# Nanobody design against a Pseudodesulfovibrio cupin 2 conserved barrel domain protein

Target sequence: MKVIRYTDVDPVELKVAGPGVTGRVVIGKADDDVNFCMRVIELEPGAQIPPHAHPWEHQQFYHAGTGYVVRDGEKLPLGPGSVVYVAPDEVHHVVNTGDTPMVLVCLIPKGVPEI

Starting nanobody, numbered sequentially rather than by an antibody scheme: QVQLVESVGGLVQPGDSLRLSCAASGPLEEYYIMAWFRQVPGKEREFVSHISWNGYTKYADSVEGRFTISRDSAKRTVYLQMNTLAPEDTAAYYCAATRYWFEDLEYPEYYKSWGQGTLVTVSS

Co-folded model of the target and the binder:
């Protein structure tokens, strides 16, 4: 059984986004043969994860901050308690429009790049 | 769908430089990666280089240090600066685009938009 605070894991820059967006692999392949990887992603105010896709899904829970996700050209609001499912191959784009960090839990399948 | 048009290639001598460009038209905002591939007749298309929307670049080992990929400020034109050209660089060069981003986008099947190709010949 692993019990940590997510802040115990050092953040790494999320390459798709660059400066201002970090990820923490809080549970992943380093822990055991897990079925999915759990990441905590943090966007500084004004930062974004630009439009992109990949052949695996995301399941996301937004813990803190405010912003939007873009679906089919529409901005859909995000805040604490927001849940987002991104299908495989679906283009996704997230923007922090608030004055505080946006923090989300993001699950990806095992066997794909964790960061 | 994005449409891609490559510049005219050319015939050059070993050691010469050549710059290719690829102009994109249509909806580009969902296309994160632009890339160059090349093909010698009778062989499969070979990855040359790609550039992400935010400027992250990758190169095939065979061209790293000699070729440079870049984009203009509007991000609708991608360039390939080819220096120190050699006979083995002779190929048809193709511009391509994809919505995907992950580290191993070196395979043609991940690219859904393609230019018609342009011939570069390095004399032997």
């Amino acid at each position: 059984m692993k019990v940590i605070r997510y802040t115990d894991v050092d953040p790494v820059e999320l390459k798709v986004a660059g400066p201002g967006v970090t990820g923490r692999v809080v549970i992943g392949k380093a822990d055991d043969d897990v079925n999915f990887c759990m990441r905590v992603i943090e966007l500084e105010p004004g930062a974004q994860i630009p439009p992109h896709a990949h052949p695996w899904e995301h399941q996301q829970f937004y813990h803190a901050g405010t912003g939007y996700v873009v679906r089919d050209g529409e901005k859909l609001p995000l805040g604490p308690g927001s849940v987002v499912y991104v299908a495989p191959d679906e283009v996704h784009h997230v923007v922090n429009t608030g004055d505080t960090p946006m923090v989300l839990v993001c699950l990806i399948p095992k066997g794909v790049p964790e960061i | 769908q994005v449409q891609l048009v490559e510049s005219v290639g050319g015939l050059v001598q070993p050691g010469d430089s050549l710059r290719l460009s690829c102009a994109a038209s249509g909806p580009l905002e969902e296309y994160y990666i632009m890339a160059w591939f090349r093909q010698v007749p009778g062989k499969e298309r070979e990855f040359v280089s790609h550039i992400s929307w935010n400027g992250y670049t990758k190169y095939a080992d065979s061209v790293e240090g000699r070729f440079t990929i870049s984009r203009d400020s509007a991000k609708r034109t991608v360039y390939l600066q080819m220096n120190t050209l050699a006979p083995e660089d002779t190929a048809a060069y193709y511009c391509a685009a994809t919505r995907y981003w992950f580290e191993d986008l070196e395979y043609p099947e991940y690219y859904k938009s393609w230019g018609q190709g342009t011939l570069v010949t390095v004399s032997s």

All structures and binding outcomes below are computational estimates, and none has been measured.

## The CDR3 tip and neighbouring loops

The first step combined Y100L and E103W in CDR3, and predicted binding was reduced relative to the starting design, the initial baseline. Tyr100 had packed against target Ala53, His54 and Asp89 and hydrogen-bonded to Asp89, whereas Glu103 had only grazed target Lys15. Leucine cannot make that side-chain hydrogen bond, but the variant had no reliable pose and neither swap could be blamed individually.

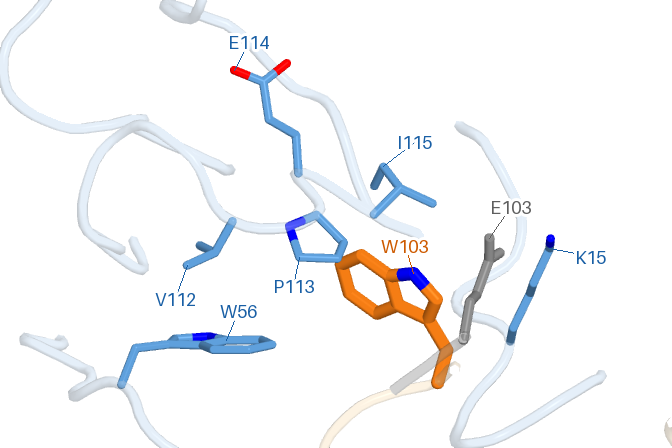
E103W overlaid on the baseline pose near target Lys15, Trp56 and Val112 to Ile115, with the old side chain gray, the new one orange and target residues blue. Here and below, any dashes link polar atoms that lie close in one sampled model; only those that persist from model to model count as bonds in the text.

Pairing N54L in CDR2 with Y100K was also predicted to diminish binding. Asn54 had hydrogen-bonded to the backbone of target Lys15 and Val16, which a leucine side chain cannot do. Lysine at 100 could in principle pair with target Asp89, but the complex was too uncertain to show whether it did.

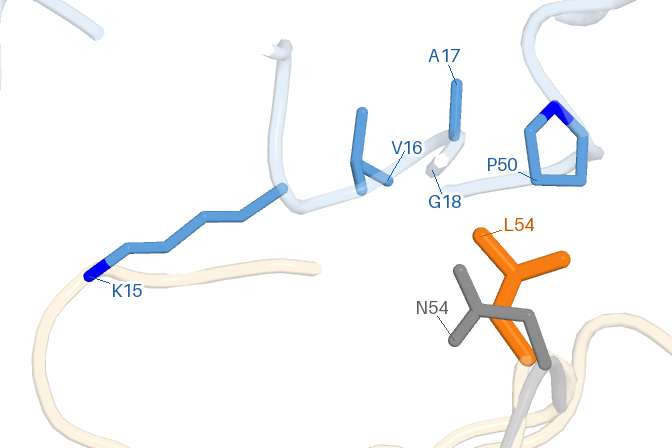
N54L overlaid on the baseline pose beside target Lys15 to Gly18 and Pro50.

The CDR1 swap Y32R lowered predicted binding. Tyr32 had hydrogen-bonded to the backbone of target Val16 and rested against Val16, Pro50 and His52. A flexible, charged arginine may have suited this largely nonpolar patch less well than a ring, although no dependable pose was available to confirm this.

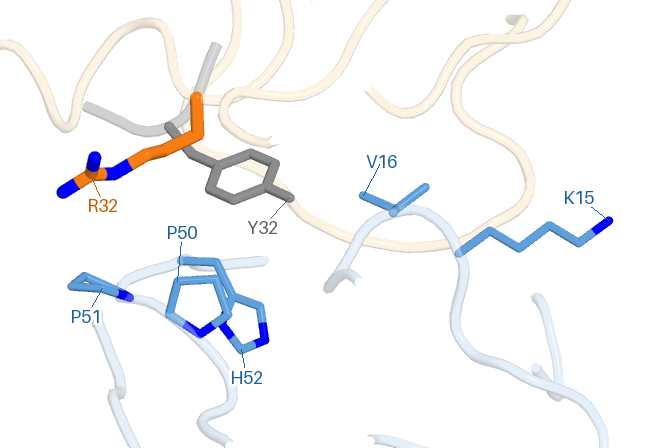
Y32R with target Lys15, Val16, Pro50, Pro51 and His52.

With Y100M alone, predicted binding was reduced and the nanobody could not be placed with confidence. Methionine is large and hydrophobic, but it lacks both the flat ring and the hydroxyl that Tyr100 had presented to target Ala53, His54 and Asp89. Hydrophobic bulk was apparently insufficient here.

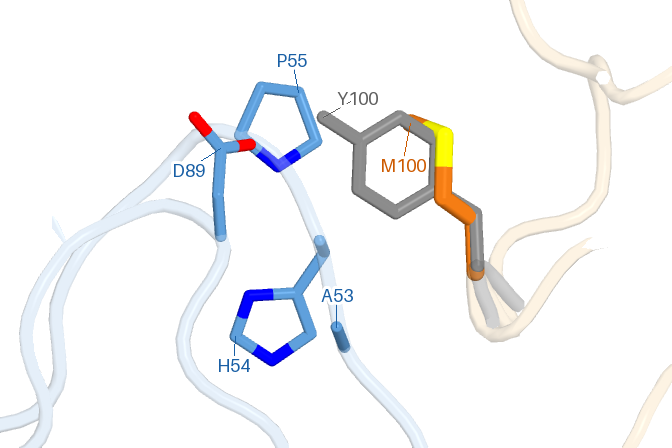
Y100M overlaid on the baseline pose next to target Ala53, His54, Pro55 and Asp89.

Y100V likewise weakened predicted binding and left the pose unresolved. Valine is short and branched, with neither the reach nor the polar group needed to engage target Asp89. Together, these single swaps suggested that the site favored tyrosine's combination of ring packing and hydrogen bonding, without establishing which mattered more.

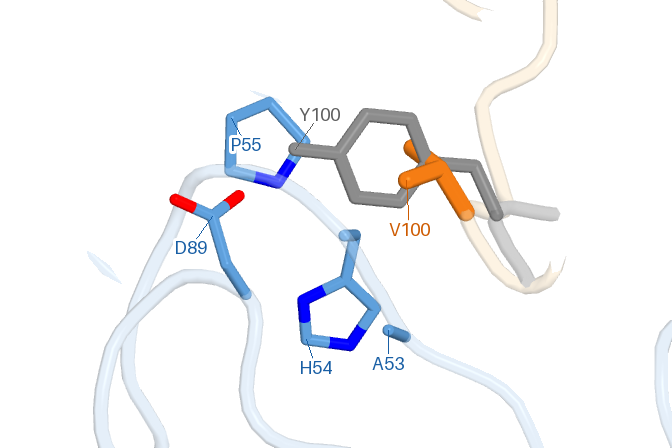
Y100V overlaid on the baseline pose next to target Ala53, His54, Pro55 and Asp89.

The next step joined Y100D with F102V and was predicted to diminish binding. It removed adjacent aromatic contacts, those of Tyr100 and those of Phe102 with target His54, Pro55 and Trp56. Aspartate at 100 might also have been repelled by target Asp89. No trustworthy pose emerged, and the contribution of each swap remained unknown.

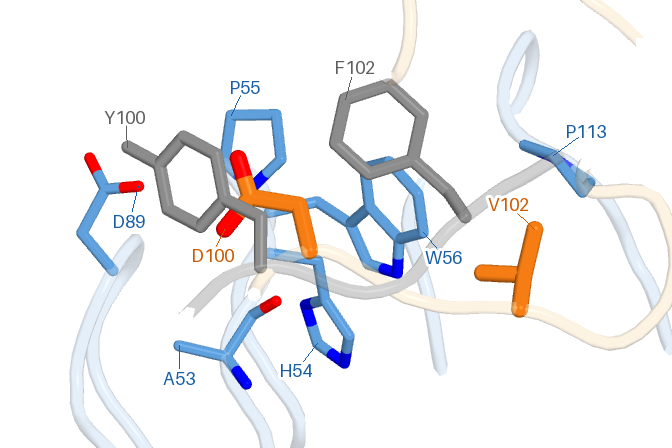
Y100D and F102V with target Ala53 to Trp56, Asp89 and Pro113.

## Position 99 and the CDR1 edge

R99L, in CDR3, improved predicted binding and became the baseline. Leu99 kept the backbone-to-backbone hydrogen bond with target Ala53 and the packing on target Val91, though it no longer packed on Ala53. CDR1 contacts also shifted: Leu28 gained target Pro51, Tyr31 gained Pro50 and Pro51, and Tyr32 lost Pro50 and His52. A compact, uncharged side chain plausibly suited Val91 better and allowed CDR1 to settle against the prolines.

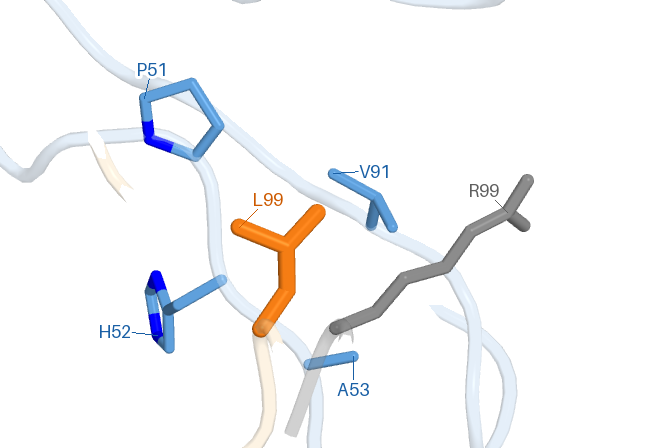
R99L with target Pro51, His52, Ala53 and Val91.

Y31V sharply reduced predicted binding, and the variant lacked a credible pose. Tyr31 had lain against target Pro50 and Pro51. Aromatic rings stack well on proline rings, and valine was probably too small to cover the same surface.

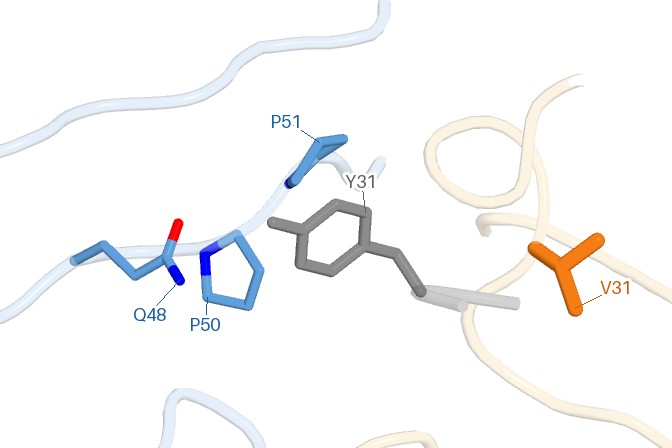
Y31V overlaid on the baseline pose near target Gln48, Pro50 and Pro51.

A large fall in predicted binding followed L28V together with N54D. Leu28 had packed on target Pro51, and Asn54 had hydrogen-bonded to the backbone of target Lys15. Valine shortens the first side chain, while aspartate gives the second a charge and removes its ability to donate a hydrogen bond. Either could have mattered, and the uncertain pose did not distinguish them.

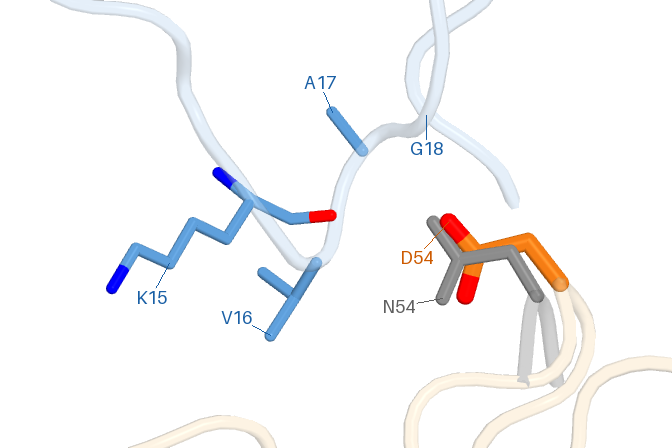
N54D beside target Lys15, Val16, Ala17 and Gly18.

Y31L was predicted to diminish binding, though less severely than valine at the same position. Leu31 still packed on target Pro51 but lost Pro50. The ordering of tyrosine, leucine and valine was consistent with a benefit from spanning both prolines.

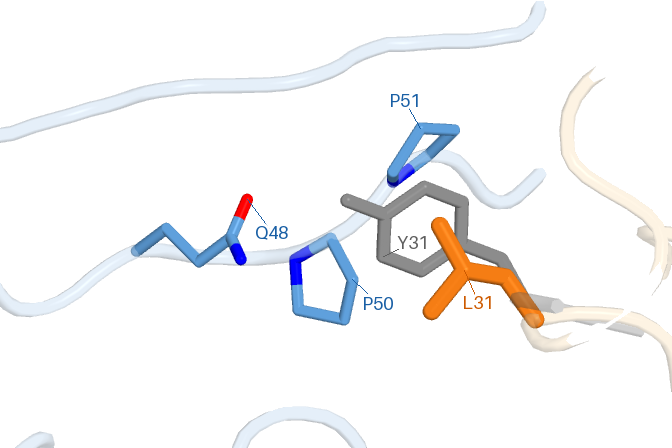
Y31L with target Gln48, Pro50 and Pro51.

## The periphery of the interface

The CDR1 swap I33T was predicted to boost binding and was carried forward alongside R99L. Neither isoleucine nor threonine made a persistent contact with the target, so the contacts did not explain the gain. A smaller, more polar side chain may have altered how the binding loops were supported.

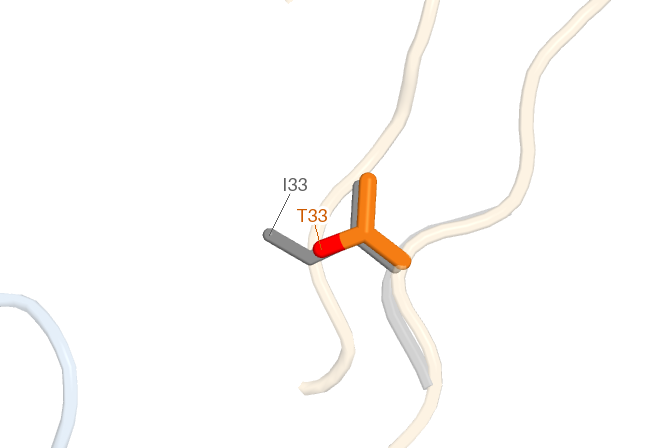
I33T, with no target residue close enough to be drawn.

Predicted binding improved with Y107E and Y111F in CDR3, and both joined the baseline. Neither position touched the target consistently before or after. Elsewhere, Asn54 lost its hydrogen bond to the backbone of target Val16, a contact that came and went between models. This offered no explanation for the improvement, which could be credited only to the pair.

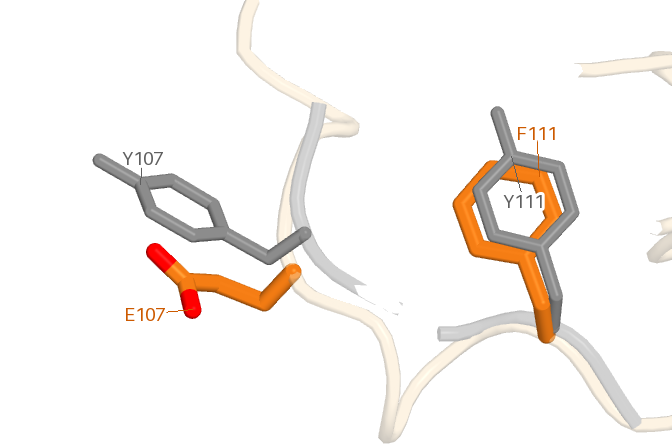
Y107E and Y111F, with no target residue close enough to be drawn.

Y110E, in the same loop, greatly reduced predicted binding. Tyr110 had only brushed target Pro55, and Glu110 made no lasting contact, but changes spread across the interface. Tyr31 lost a hydrogen bond to target Gln48 that the baseline had by then acquired, Trp101 exchanged target Lys15 for Ala17, and Phe102 lost target His54. Asn54 gained packing and a hydrogen bond at target Val16. Tyr110 may therefore have helped hold CDR3 in shape despite its marginal contact.

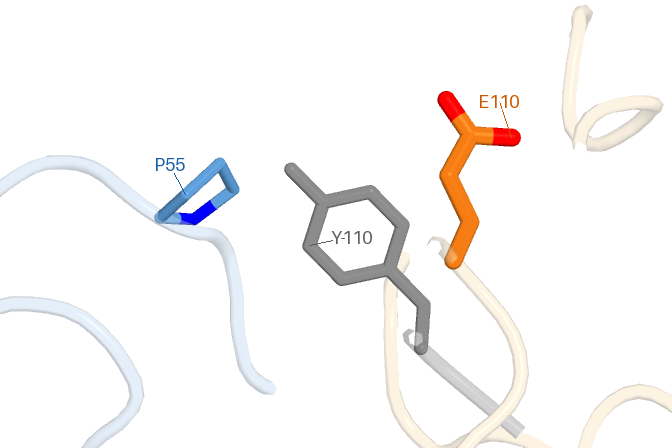
Y110E near target Pro55.

## The aromatic contacts and CDR2

Combining Y31F with the CDR2 swap Y56K was predicted to diminish binding substantially. Phe31 stayed on target Pro50 and Pro51 and packed on Gln48, but without a hydroxyl it lost the hydrogen bond to Gln48. Tyr56 had packed on target Lys15, whereas Lys56 scarcely reached it and brought a like charge nearby. Both changes were plausible causes, and neither was tested alone.

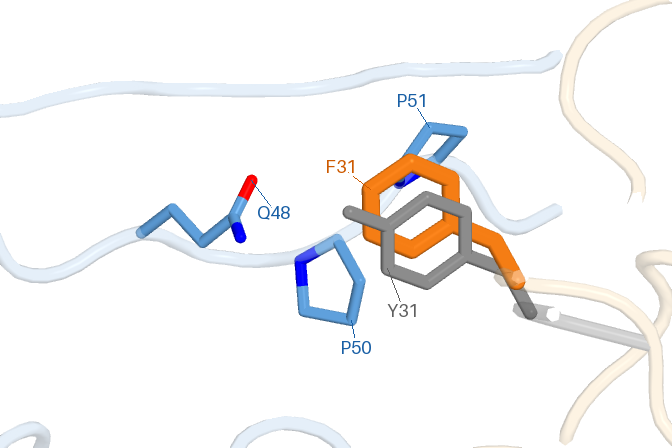
Y31F with target Gln48, Pro50 and Pro51.

F102D left predicted binding essentially unchanged and was not retained. The packing of Phe102 on target His54, Pro55 and Trp56 disappeared, and Asp102 formed no stable contact in its place. Meanwhile, the nanobody's Glu103 gained packing and a salt bridge with target Lys15. Either this offset the loss or the phenylalanine had contributed less than its contacts suggested.

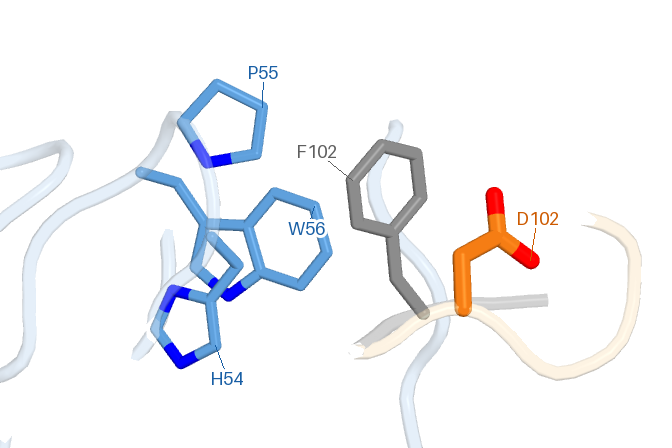
F102D with target His54, Pro55 and Trp56.

At the adjacent position, W101D caused a steep drop in predicted binding. Asp101 preserved the backbone-to-backbone hydrogen bond with target Ala53 but lost the tryptophan's packing on target Lys15, Val16 and His52. Tyr31 also lost its hydrogen bond to target Gln48, while Asn54 gained one to the backbone of target Ala17. The broad indole ring appeared to be an anchor bridging two target loops, a role that a small, charged side chain could not fill.

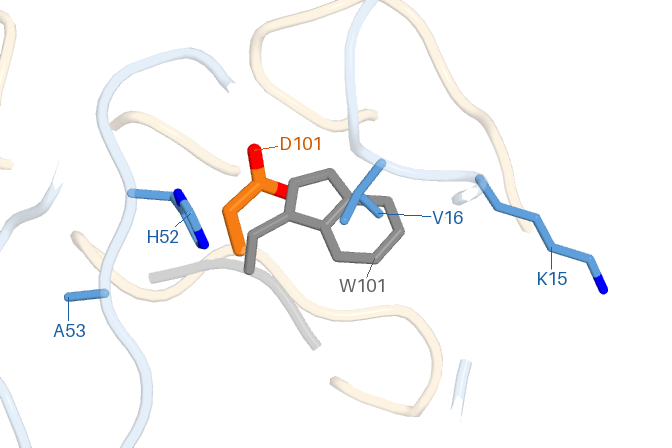
W101D with target Lys15, Val16, His52 and Ala53.

Predicted binding was much reduced by Y31W with Y100S. Trp31 covered target Pro50 and Pro51 but made no hydrogen bond to Gln48. Ser100 hydrogen-bonded to the backbone of target Ala53, giving up the tyrosine's bond to Asp89 and its packing, which in this baseline included Pro55. Trp101 lost its backbone bond to Ala53, and Phe102 left target His54 and Pro55 while gaining Pro113. New packing of Asn54 on target Val16 and of Tyr110 on target Trp56 evidently did not compensate, and the loss could not be divided between the swaps.

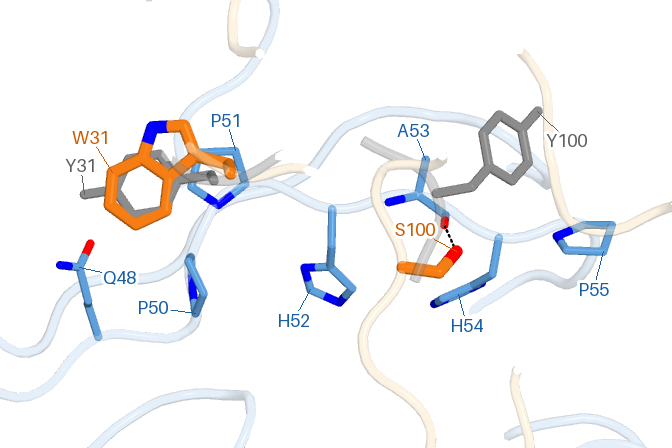
Y100S and Y31W with target Gln48 and Pro50 to Pro55.

N54Y together with L99W strongly reduced predicted binding and yielded no reliable pose. Asn54 had hydrogen-bonded to the backbone of target Lys15, while Leu99 had packed on target Val91 and paired its backbone with that of Ala53. Large rings may have crowded one or both sites, although this step could not show which.

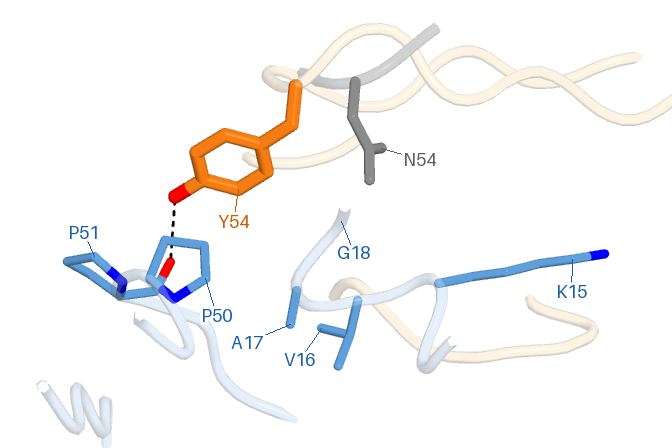
N54Y beside target Lys15 to Gly18, Pro50 and Pro51.

## The final interface

The best design carried I33T, R99L, Y107E and Y111F. Its predicted binding was greatly improved over the start, and its interface was modelled with moderate confidence.

Final sequence: QVQLVESVGGLVQPGDSLRLSCAASGPLEEYYTMAWFRQVPGKEREFVSHISWNGYTKYADSVEGRFTISRDSAKRTVYLQMNTLAPEDTAAYYCAATLYWFEDLEEPEYFKSWGQGTLVTVSS

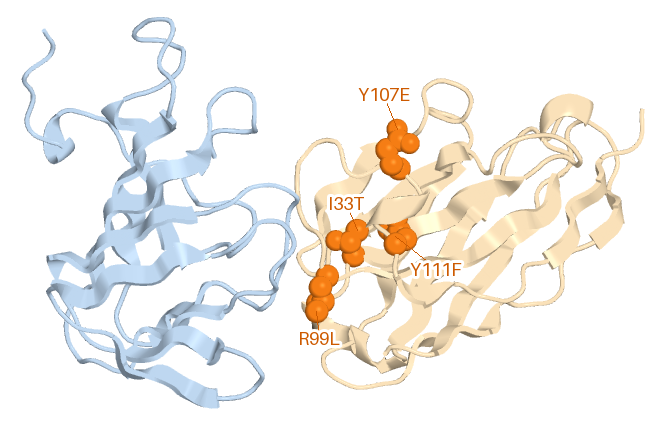
The final complex, with the target pale blue, the nanobody pale orange and side chains that differ from the start shown as orange spheres.

## What the target wants from a binder

The predictions favored a CDR3 running along the target loop around Ala53, with backbone hydrogen bonds from positions 99 and 101. Leucine was preferred to arginine at 99, against target Val91. Position 100 favored tyrosine, which both packed on the loop and hydrogen-bonded to target Asp89, and 101 favored tryptophan spanning target Lys15, Val16 and His52. Position 102 was more forgiving, tolerating aspartate in place of phenylalanine.

In CDR1, the models favored Tyr31, with its ring on target Pro50 and Pro51 and a hydrogen bond to Gln48. Leu28 added packing on Pro51. In CDR2, Trp53 packed on target Ala17 and Pro50 and hydrogen-bonded to the Val16 backbone, while Asn54 and Tyr56 engaged target Lys15. Leu28, Asn54 and Tyr56 were changed only in pairs and Trp53 was never changed, so the case for keeping them was less direct.

The predictions argued against aliphatic replacements for Tyr31 or Tyr100, arginine at 32, and acidic replacements for Trp101 or Tyr110. They favored retaining these aromatic residues, together with Thr33 and the Glu107 and Phe111 pair outside the contact surface.